Nanobody changes at the interface with autophagy-related protein 8

Target, autophagy-related protein 8: MSSFKKEHPFEKRQAEAQRIRSKYPDRIPVICEKADRSDIPDIDKKKYLVPADLTVGQFVYVIRKRIKLSPEKAIFIFINNVLPPTAALMSNIYEEQKDVDGFLYITYSGENTFGQ

Starting nanobody binder, numbered sequentially along the chain: QLQLVESGGGLVQPGGSLRLSCEASGFTFSNLYLYWYRQAPGKQRELVAFISTSGRTNYADSVKGRFTISRDNAKNTVYLQMNSLRPEDTAIYYCAKFDLLTGDADDYWGKGTPVTVSS

Co-folded model of the target and the binder:
């Protein structure tokens, strides 16, 4: 379970996502967290308001820079346990894969195996 | 820290023009998506226009053909040229950003620059 979900009740997460969408209707509210047991560096910021026209690949670049990952190290992101296409728009992913609370949850890992 | 300062608002007749400016300071301007939002009293804040790091632009339908967003990276400034102004354009106009390098966006708004379109 996401640490953001553990720290915040559903009603508060939903209210926050609604507030963000009202205040920034062109942005996607994203929670990005490290996968459990991954050896990749921790991230210091988990909540992002990303442009609707940002691609998945551009978001991965943001995460890579944020965690200061060495250029030779791999990073993988997962949305609902699936690797999203890098050319996909974050807005399209959001509409299809957002949580019931209104946030899009993304997990990053140094390993290409998630979930199971 | 990034600082965004809006200017250029004022009172103008319908059909008139204004040019808004937003000066950014404290970092690499070329890595920013830049936005103009507006908020009329009692209404939700709405996107007016944005300009990407590469200069790609996007406009709300209500302002297409009348407003032009532009950027001058040498002056760390984004502009909104507003032509053929209508009473419906009356609002406080806010500048905002998304930093493509860090993922940082504004969580709060500055004072904005007020625009009033009235006869």

All structures and outcomes here come from computation, not measurement.

1. Binder Tyr33 in CDR1 rests on target Pro51, and Leu101 in CDR3 lies against target Lys65. Is the Tyr33→Trp, Leu101→Asp mutant better, worse or tied with the start? Prediction: Better, and it becomes the running best. Trp33 covers target Pro51, Asp53, Leu54 and Gln58, while Asp101 forms a salt bridge with target Lys65. The broader ring and the complementary charge may both help, but their effects cannot be separated.

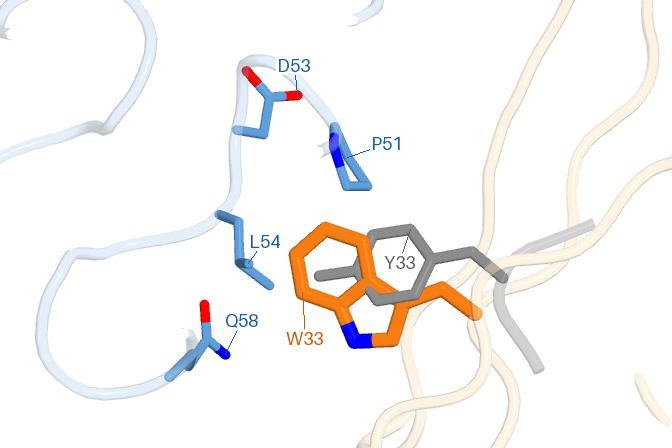
Tyr33→Trp with target Pro51, Asp53, Leu54 and Gln58, showing the old side chain in gray, the new in orange and the target in blue. These views use one predicted model apiece and draw its polar contacts as dashes; the description keeps to bonds found in a majority of the models.

2. Binder Tyr35 in CDR1 touches target Pro51, and Asp107 in CDR3 has a backbone hydrogen bond to target Tyr24. How would Tyr35→Ile with Asp107→Trp affect the interaction? Prediction: It would weaken it greatly. No reliable bound arrangement emerges. Losing the ring at 35, adding bulk at 107, or both could be responsible.

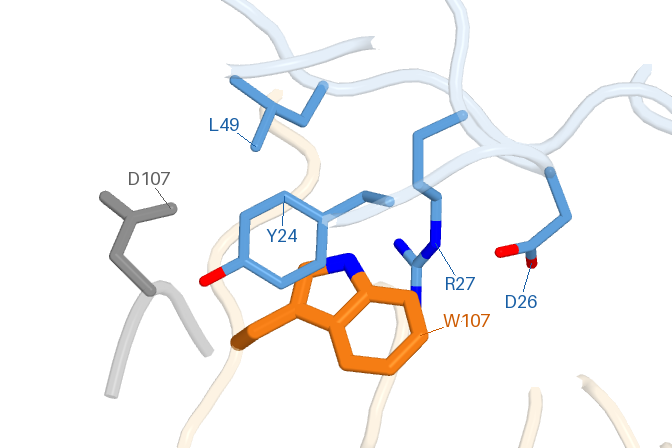
Asp107→Trp overlaid on the earlier pose, with target Tyr24, Asp26, Arg27 and Leu49.

3. Binder Tyr35 sits against target Pro51, and Thr102 in CDR3 makes a backbone hydrogen bond to target Arg66. Is Tyr35→Val with Thr102→Gln likely to help or hurt? Prediction: It likely hurts a great deal. The binder cannot be placed with confidence. A small branched residue at 35 may leave a gap, though the glutamine could also contribute.

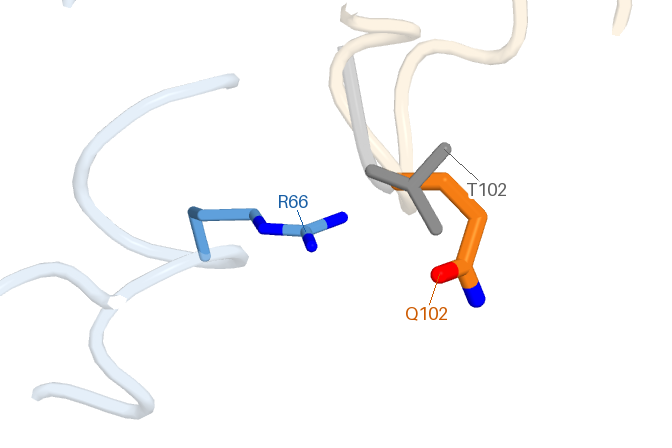
Thr102→Gln with target Arg66.

4. Binder Ala96 in CDR3 only grazes target Arg27, while Tyr35 meets target Pro51. Say we make Tyr35→Gln and Ala96→Glu: gain, loss or no real difference in binding? Prediction: A large loss. The complex is too uncertain for its contacts to be read. Glutamine may be a poor substitute for an aromatic face, and glutamate may not fit where alanine does.

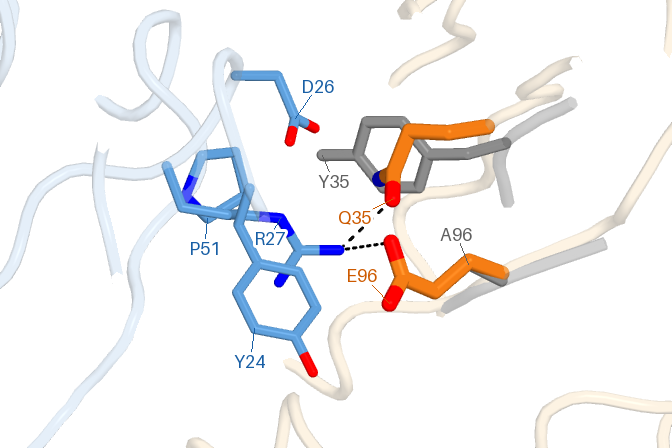
Tyr35→Gln and Ala96→Glu with target Tyr24, Asp26, Arg27 and Pro51.

5. Binder Leu32 in CDR1 makes no consistent contact with the target. What happens to predicted affinity with Leu32→Tyr? Prediction: It falls sharply. The mutant has no dependable binding position, and direct contacts do not explain why. The larger ring may disturb the shape of CDR1 next to binder Trp33.

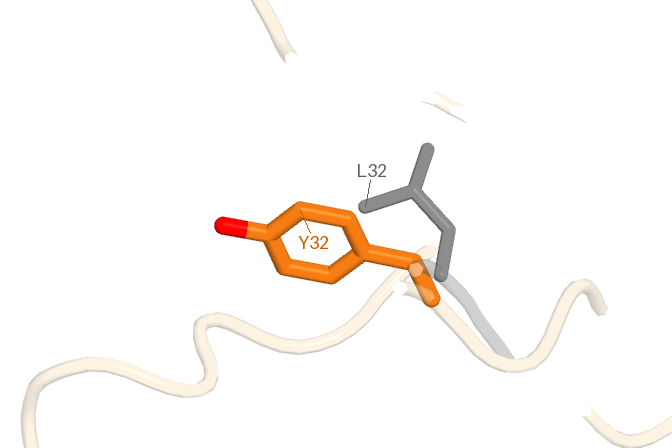
Leu32→Tyr overlaid on the earlier pose, with no target residue near enough to draw.

6. Binder Phe50 in CDR2 lies against target Asp53. What is the expected outcome of Phe50→Arg? Prediction: Probably improved binding, and the change joins the running best. Arg50 forms a salt bridge with target Asp53, plausibly suiting the carboxylate better than a nonpolar ring does. Elsewhere, binder Tyr35 shifts from target Pro51 to Arg27, binder Phe98 picks up target Leu49 and Val50, and binder Tyr37 loses some contact with target Asp26 and Arg27.

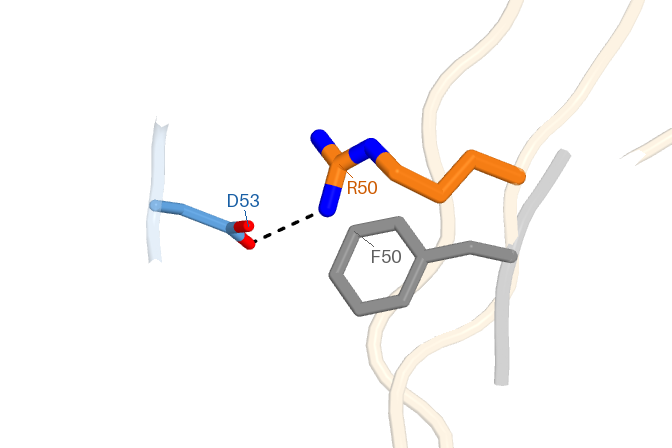
Phe50→Arg with target Asp53.

7. Binder Leu100 in CDR3 nestles against the helical target residues Gln58, Tyr61 and Val62. Is the Leu100→Ile mutant better, worse or tied? Prediction: Worse. Ile100 keeps target Tyr61 and Val62 but loses Gln58. The two side chains are equal in size, so branching nearer the backbone probably fits this surface less well.

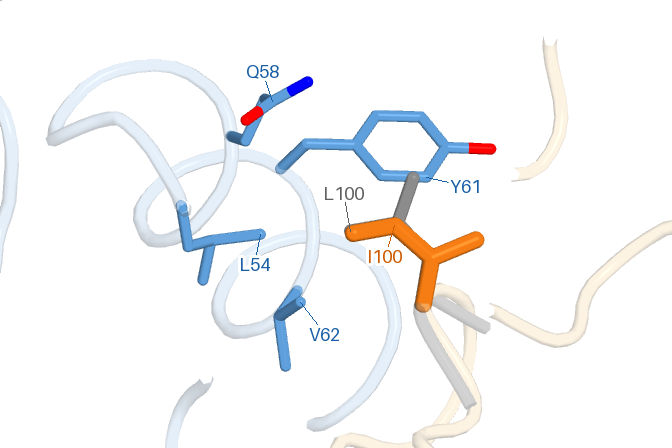
Leu100→Ile with target Leu54, Gln58, Tyr61 and Val62.

8. Binder Arg56 in CDR2 has a salt bridge to target Asp53, and Asp106 in CDR3 brushes target Tyr24 and Arg27. How would Arg56→Tyr with Asp106→Glu alter the interaction? Prediction: It would weaken it markedly. Tyr56 finds no lasting contact, and Glu106 only skims target Tyr24. The lost salt bridge seems the likelier cause, although neither change is tested alone.

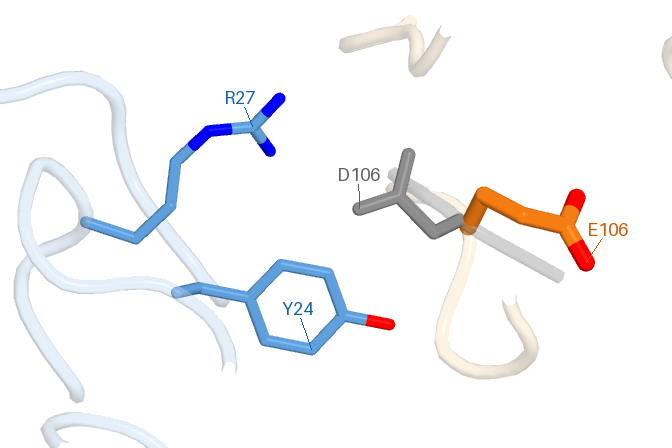
Asp106→Glu with target Tyr24 and Arg27.

9. Binder Leu100 contacts target Gln58, Tyr61 and Val62. Is Leu100→Phe likely to help or hurt? Prediction: It likely hurts severely. No trustworthy model of the complex results. A wide, rigid ring may be hard to accommodate against this helix, even though it is hydrophobic like leucine.

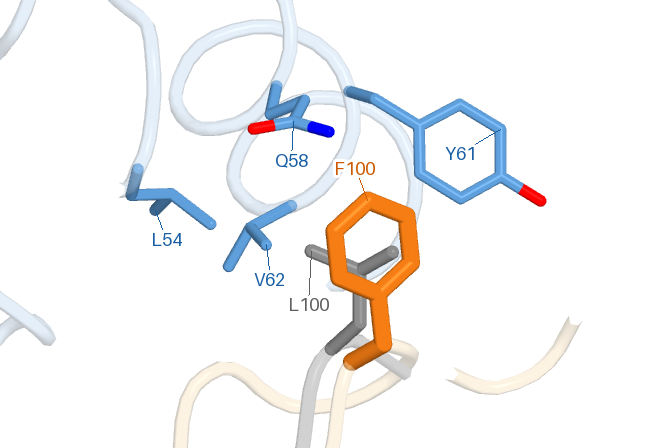
Leu100→Phe with target Leu54, Gln58, Tyr61 and Val62.

10. In CDR3, binder Phe98 sits on target Leu49, Val50, Pro51 and Leu54, while Gly103 lightly touches target Lys45, Tyr48 and Val62. Say we introduce Phe98→Tyr and Gly103→Arg: gain, loss or no real difference? Prediction: A large loss. The binder's placement becomes uncertain. Burying a hydroxyl in a nonpolar patch could be costly, as could replacing a flexible glycine with a long, charged residue.

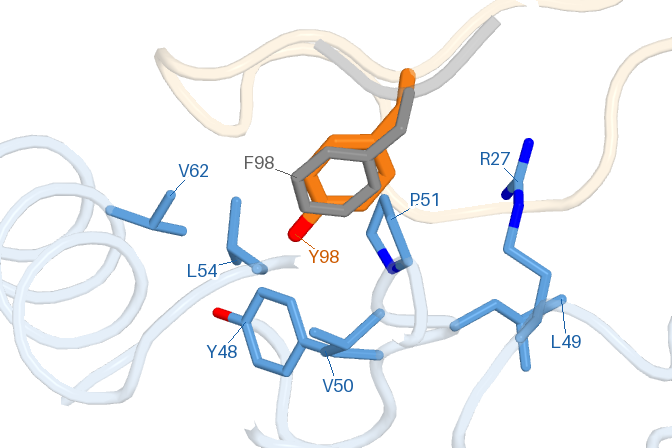
Phe98→Tyr with target Arg27, Tyr48, Leu49, Val50, Pro51, Leu54 and Val62.

11. Binder Phe98 covers target Leu49, Val50 and Pro51 on a strand, plus nearby Leu54. How does predicted affinity respond to Phe98→Ile? Prediction: It drops steeply. The mutant settles into no convincing bound position. Hydrophobicity alone appears insufficient here, and isoleucine probably cannot fill the space the ring occupies.

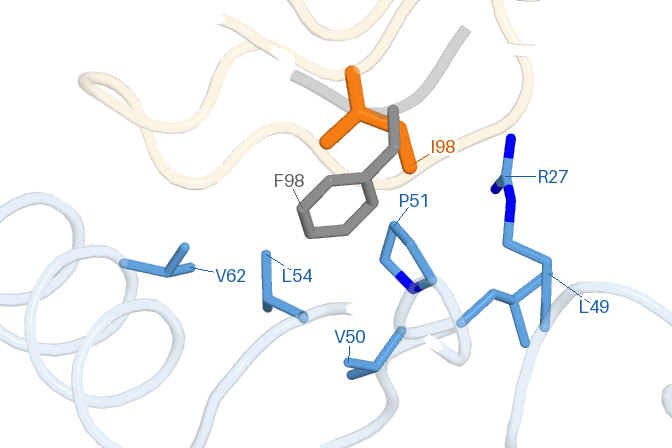
Phe98→Ile with target Arg27, Leu49, Val50, Pro51, Leu54 and Val62.

12. Binder Phe98 occupies that same patch, while Asp101 has a hydrogen bond to target Tyr61 and a salt bridge to target Lys65. What is the expected outcome of Phe98→Trp with Asp101→Ser? Prediction: Probably diminished binding. Trp98 hydrogen-bonds to the backbone of target Leu49 and lies against target Val50, Pro51, Leu54 and Val62. Ser101 scarcely reaches target Tyr61 and Lys65, and binder Leu100 loses target Val62. The missing charge pair may outweigh the new contacts, or the larger ring may crowd its neighbors.

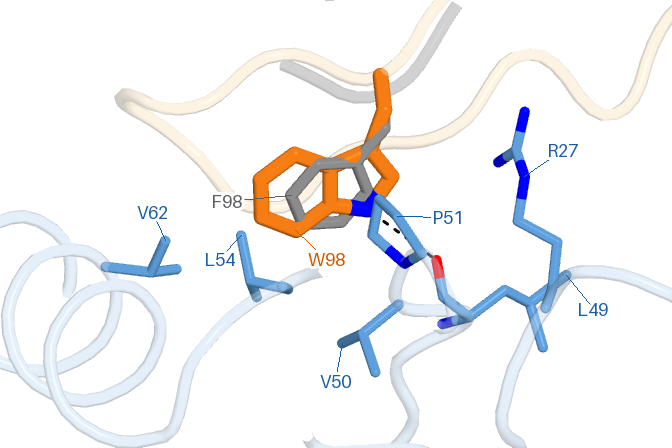
Phe98→Trp with target Arg27, Leu49, Val50, Pro51, Leu54 and Val62.

13. Binder Tyr35 leans on target Arg27, and Leu100 on target Gln58, Tyr61 and Val62. Is the Tyr35→Phe, Leu100→Met mutant better, worse or tied? Prediction: Far better, and both changes enter the running best. Phe35 touches target Arg27 and Pro51, and Met100 adds target Leu54 to leucine's contacts. Binder Tyr37 regains its packing against target Asp26 and its hydrogen bond to Arg27, though binder Asp101 loses its bond to target Tyr61. A ring without the hydroxyl may seat better, and flexible methionine may follow the helix more closely, but neither can take sole credit.

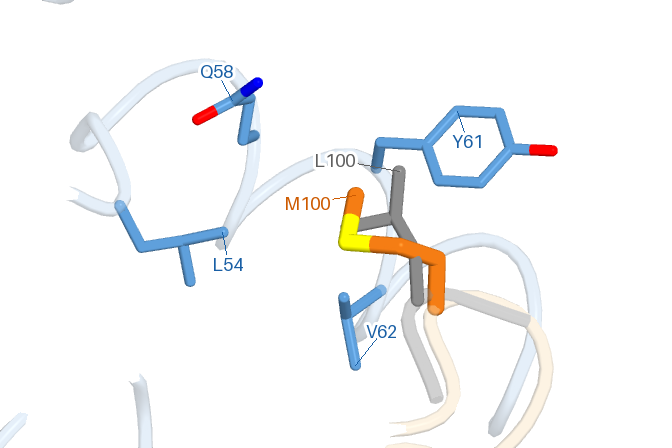
Leu100→Met with target Leu54, Gln58, Tyr61 and Val62.

14. Binder Arg50 pairs its charge with target Asp53. How would Arg50→His affect the interaction? Prediction: It would likely leave it about the same, so the running best keeps arginine. His50 hydrogen-bonds to target Asp53, suggesting that a polar partner can serve here without a salt bridge.

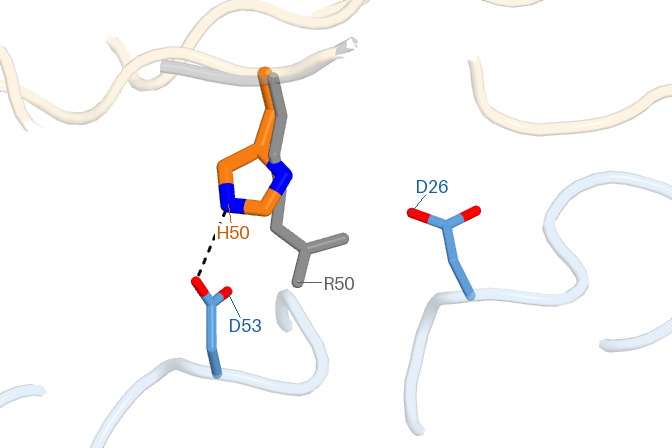
Arg50→His with target Asp26 and Asp53.

15. Binder Trp33 spans target Pro51, Asp53 and Leu54, and Phe35 meets target Arg27 and Pro51. Is Trp33→Asn with Phe35→Val likely to help or hurt? Prediction: It likely hurts badly. No well-defined complex is obtained. Removing both rings probably strips away much of the packing around target Pro51, with each change's share unknown.

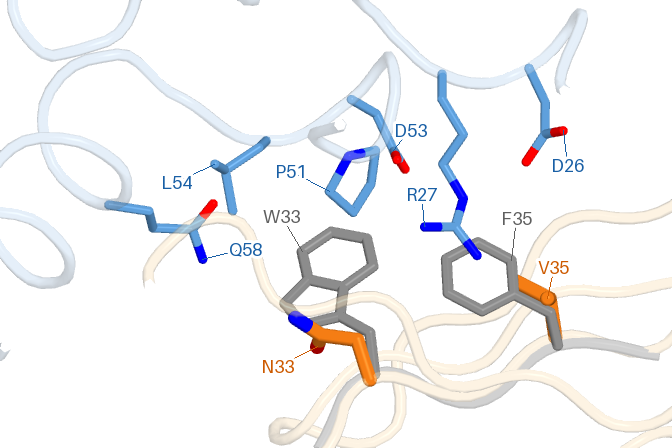
Trp33→Asn and Phe35→Val overlaid on the earlier pose, with target Asp26, Arg27, Pro51, Asp53, Leu54 and Gln58.

16. Binder Ala105 in CDR3 only just reaches target Arg27 and Leu49. Say we make Ala105→Met: gain, loss or no real difference in binding? Prediction: A gain, and the change is kept. Met105 lies across target Arg27, Leu49, Val50 and Pro51, probably filling space that alanine leaves open. Binder Phe35 gives up target Arg27 and binder Phe98 gives up target Leu49, while Gln44 in the binder's framework gains hydrogen bonds to the backbone of target Ser22 and Lys23.

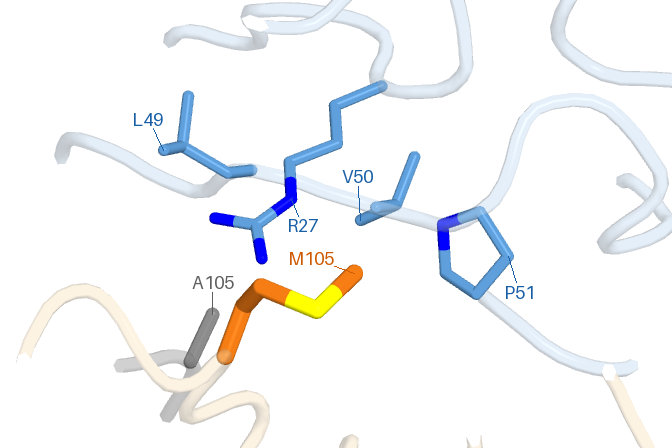
Ala105→Met with target Arg27, Leu49, Val50 and Pro51.

The best design overall carries Tyr33→Trp, Tyr35→Phe, Phe50→Arg, Leu100→Met, Leu101→Asp and Ala105→Met. It is predicted to bind far better than the start, with a confidently modelled interface.

Its sequence: QLQLVESGGGLVQPGGSLRLSCEASGFTFSNLWLFWYRQAPGKQRELVARISTSGRTNYADSVKGRFTISRDNAKNTVYLQMNSLRPEDTAIYYCAKFDMDTGDMDDYWGKGTPVTVSS

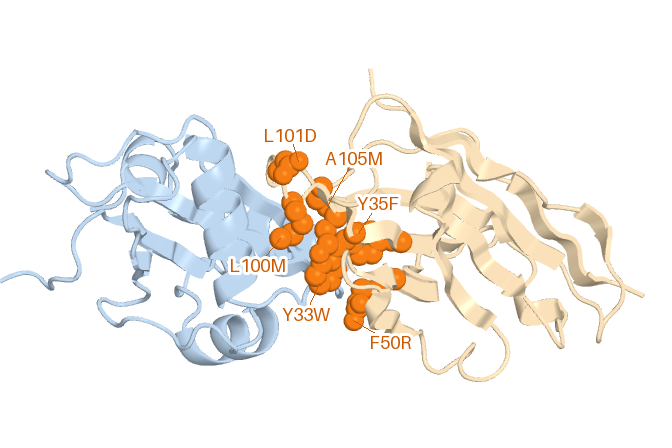
The whole final complex, with the target pale blue, the binder pale orange and the side chains that differ from the start as orange spheres.

Against this target, the predictions favor closely fitted nonpolar side chains over target Leu49, Val50, Pro51 and Leu54 and the adjoining helix. On the binder, that means aromatic rings at 33, 35 and 98, best as Trp, Phe and Phe, and flexible methionines at 100 and 105. The preferences at 33 and 35, and for Met100, rest on paired changes.

Around this core, they favor complementary polar groups: binder Arg or His at 50 and probably Arg56 for target Asp53, and probably binder Asp101 for target Lys65. In the final model, binder Asp104 also pairs with target Lys45 and Arg66, while binder framework residues Tyr37, Gln44, Leu47 and Trp109 engage the target stretch from Ser22 to Arg27.

The predictions argue against Tyr at binder position 32, Ile at 98, and Ile or Phe at 100. Every mutant lacking a ring at 35, or giving up the charge at 56 or 101, also ranks below the running best, though each carries a second change.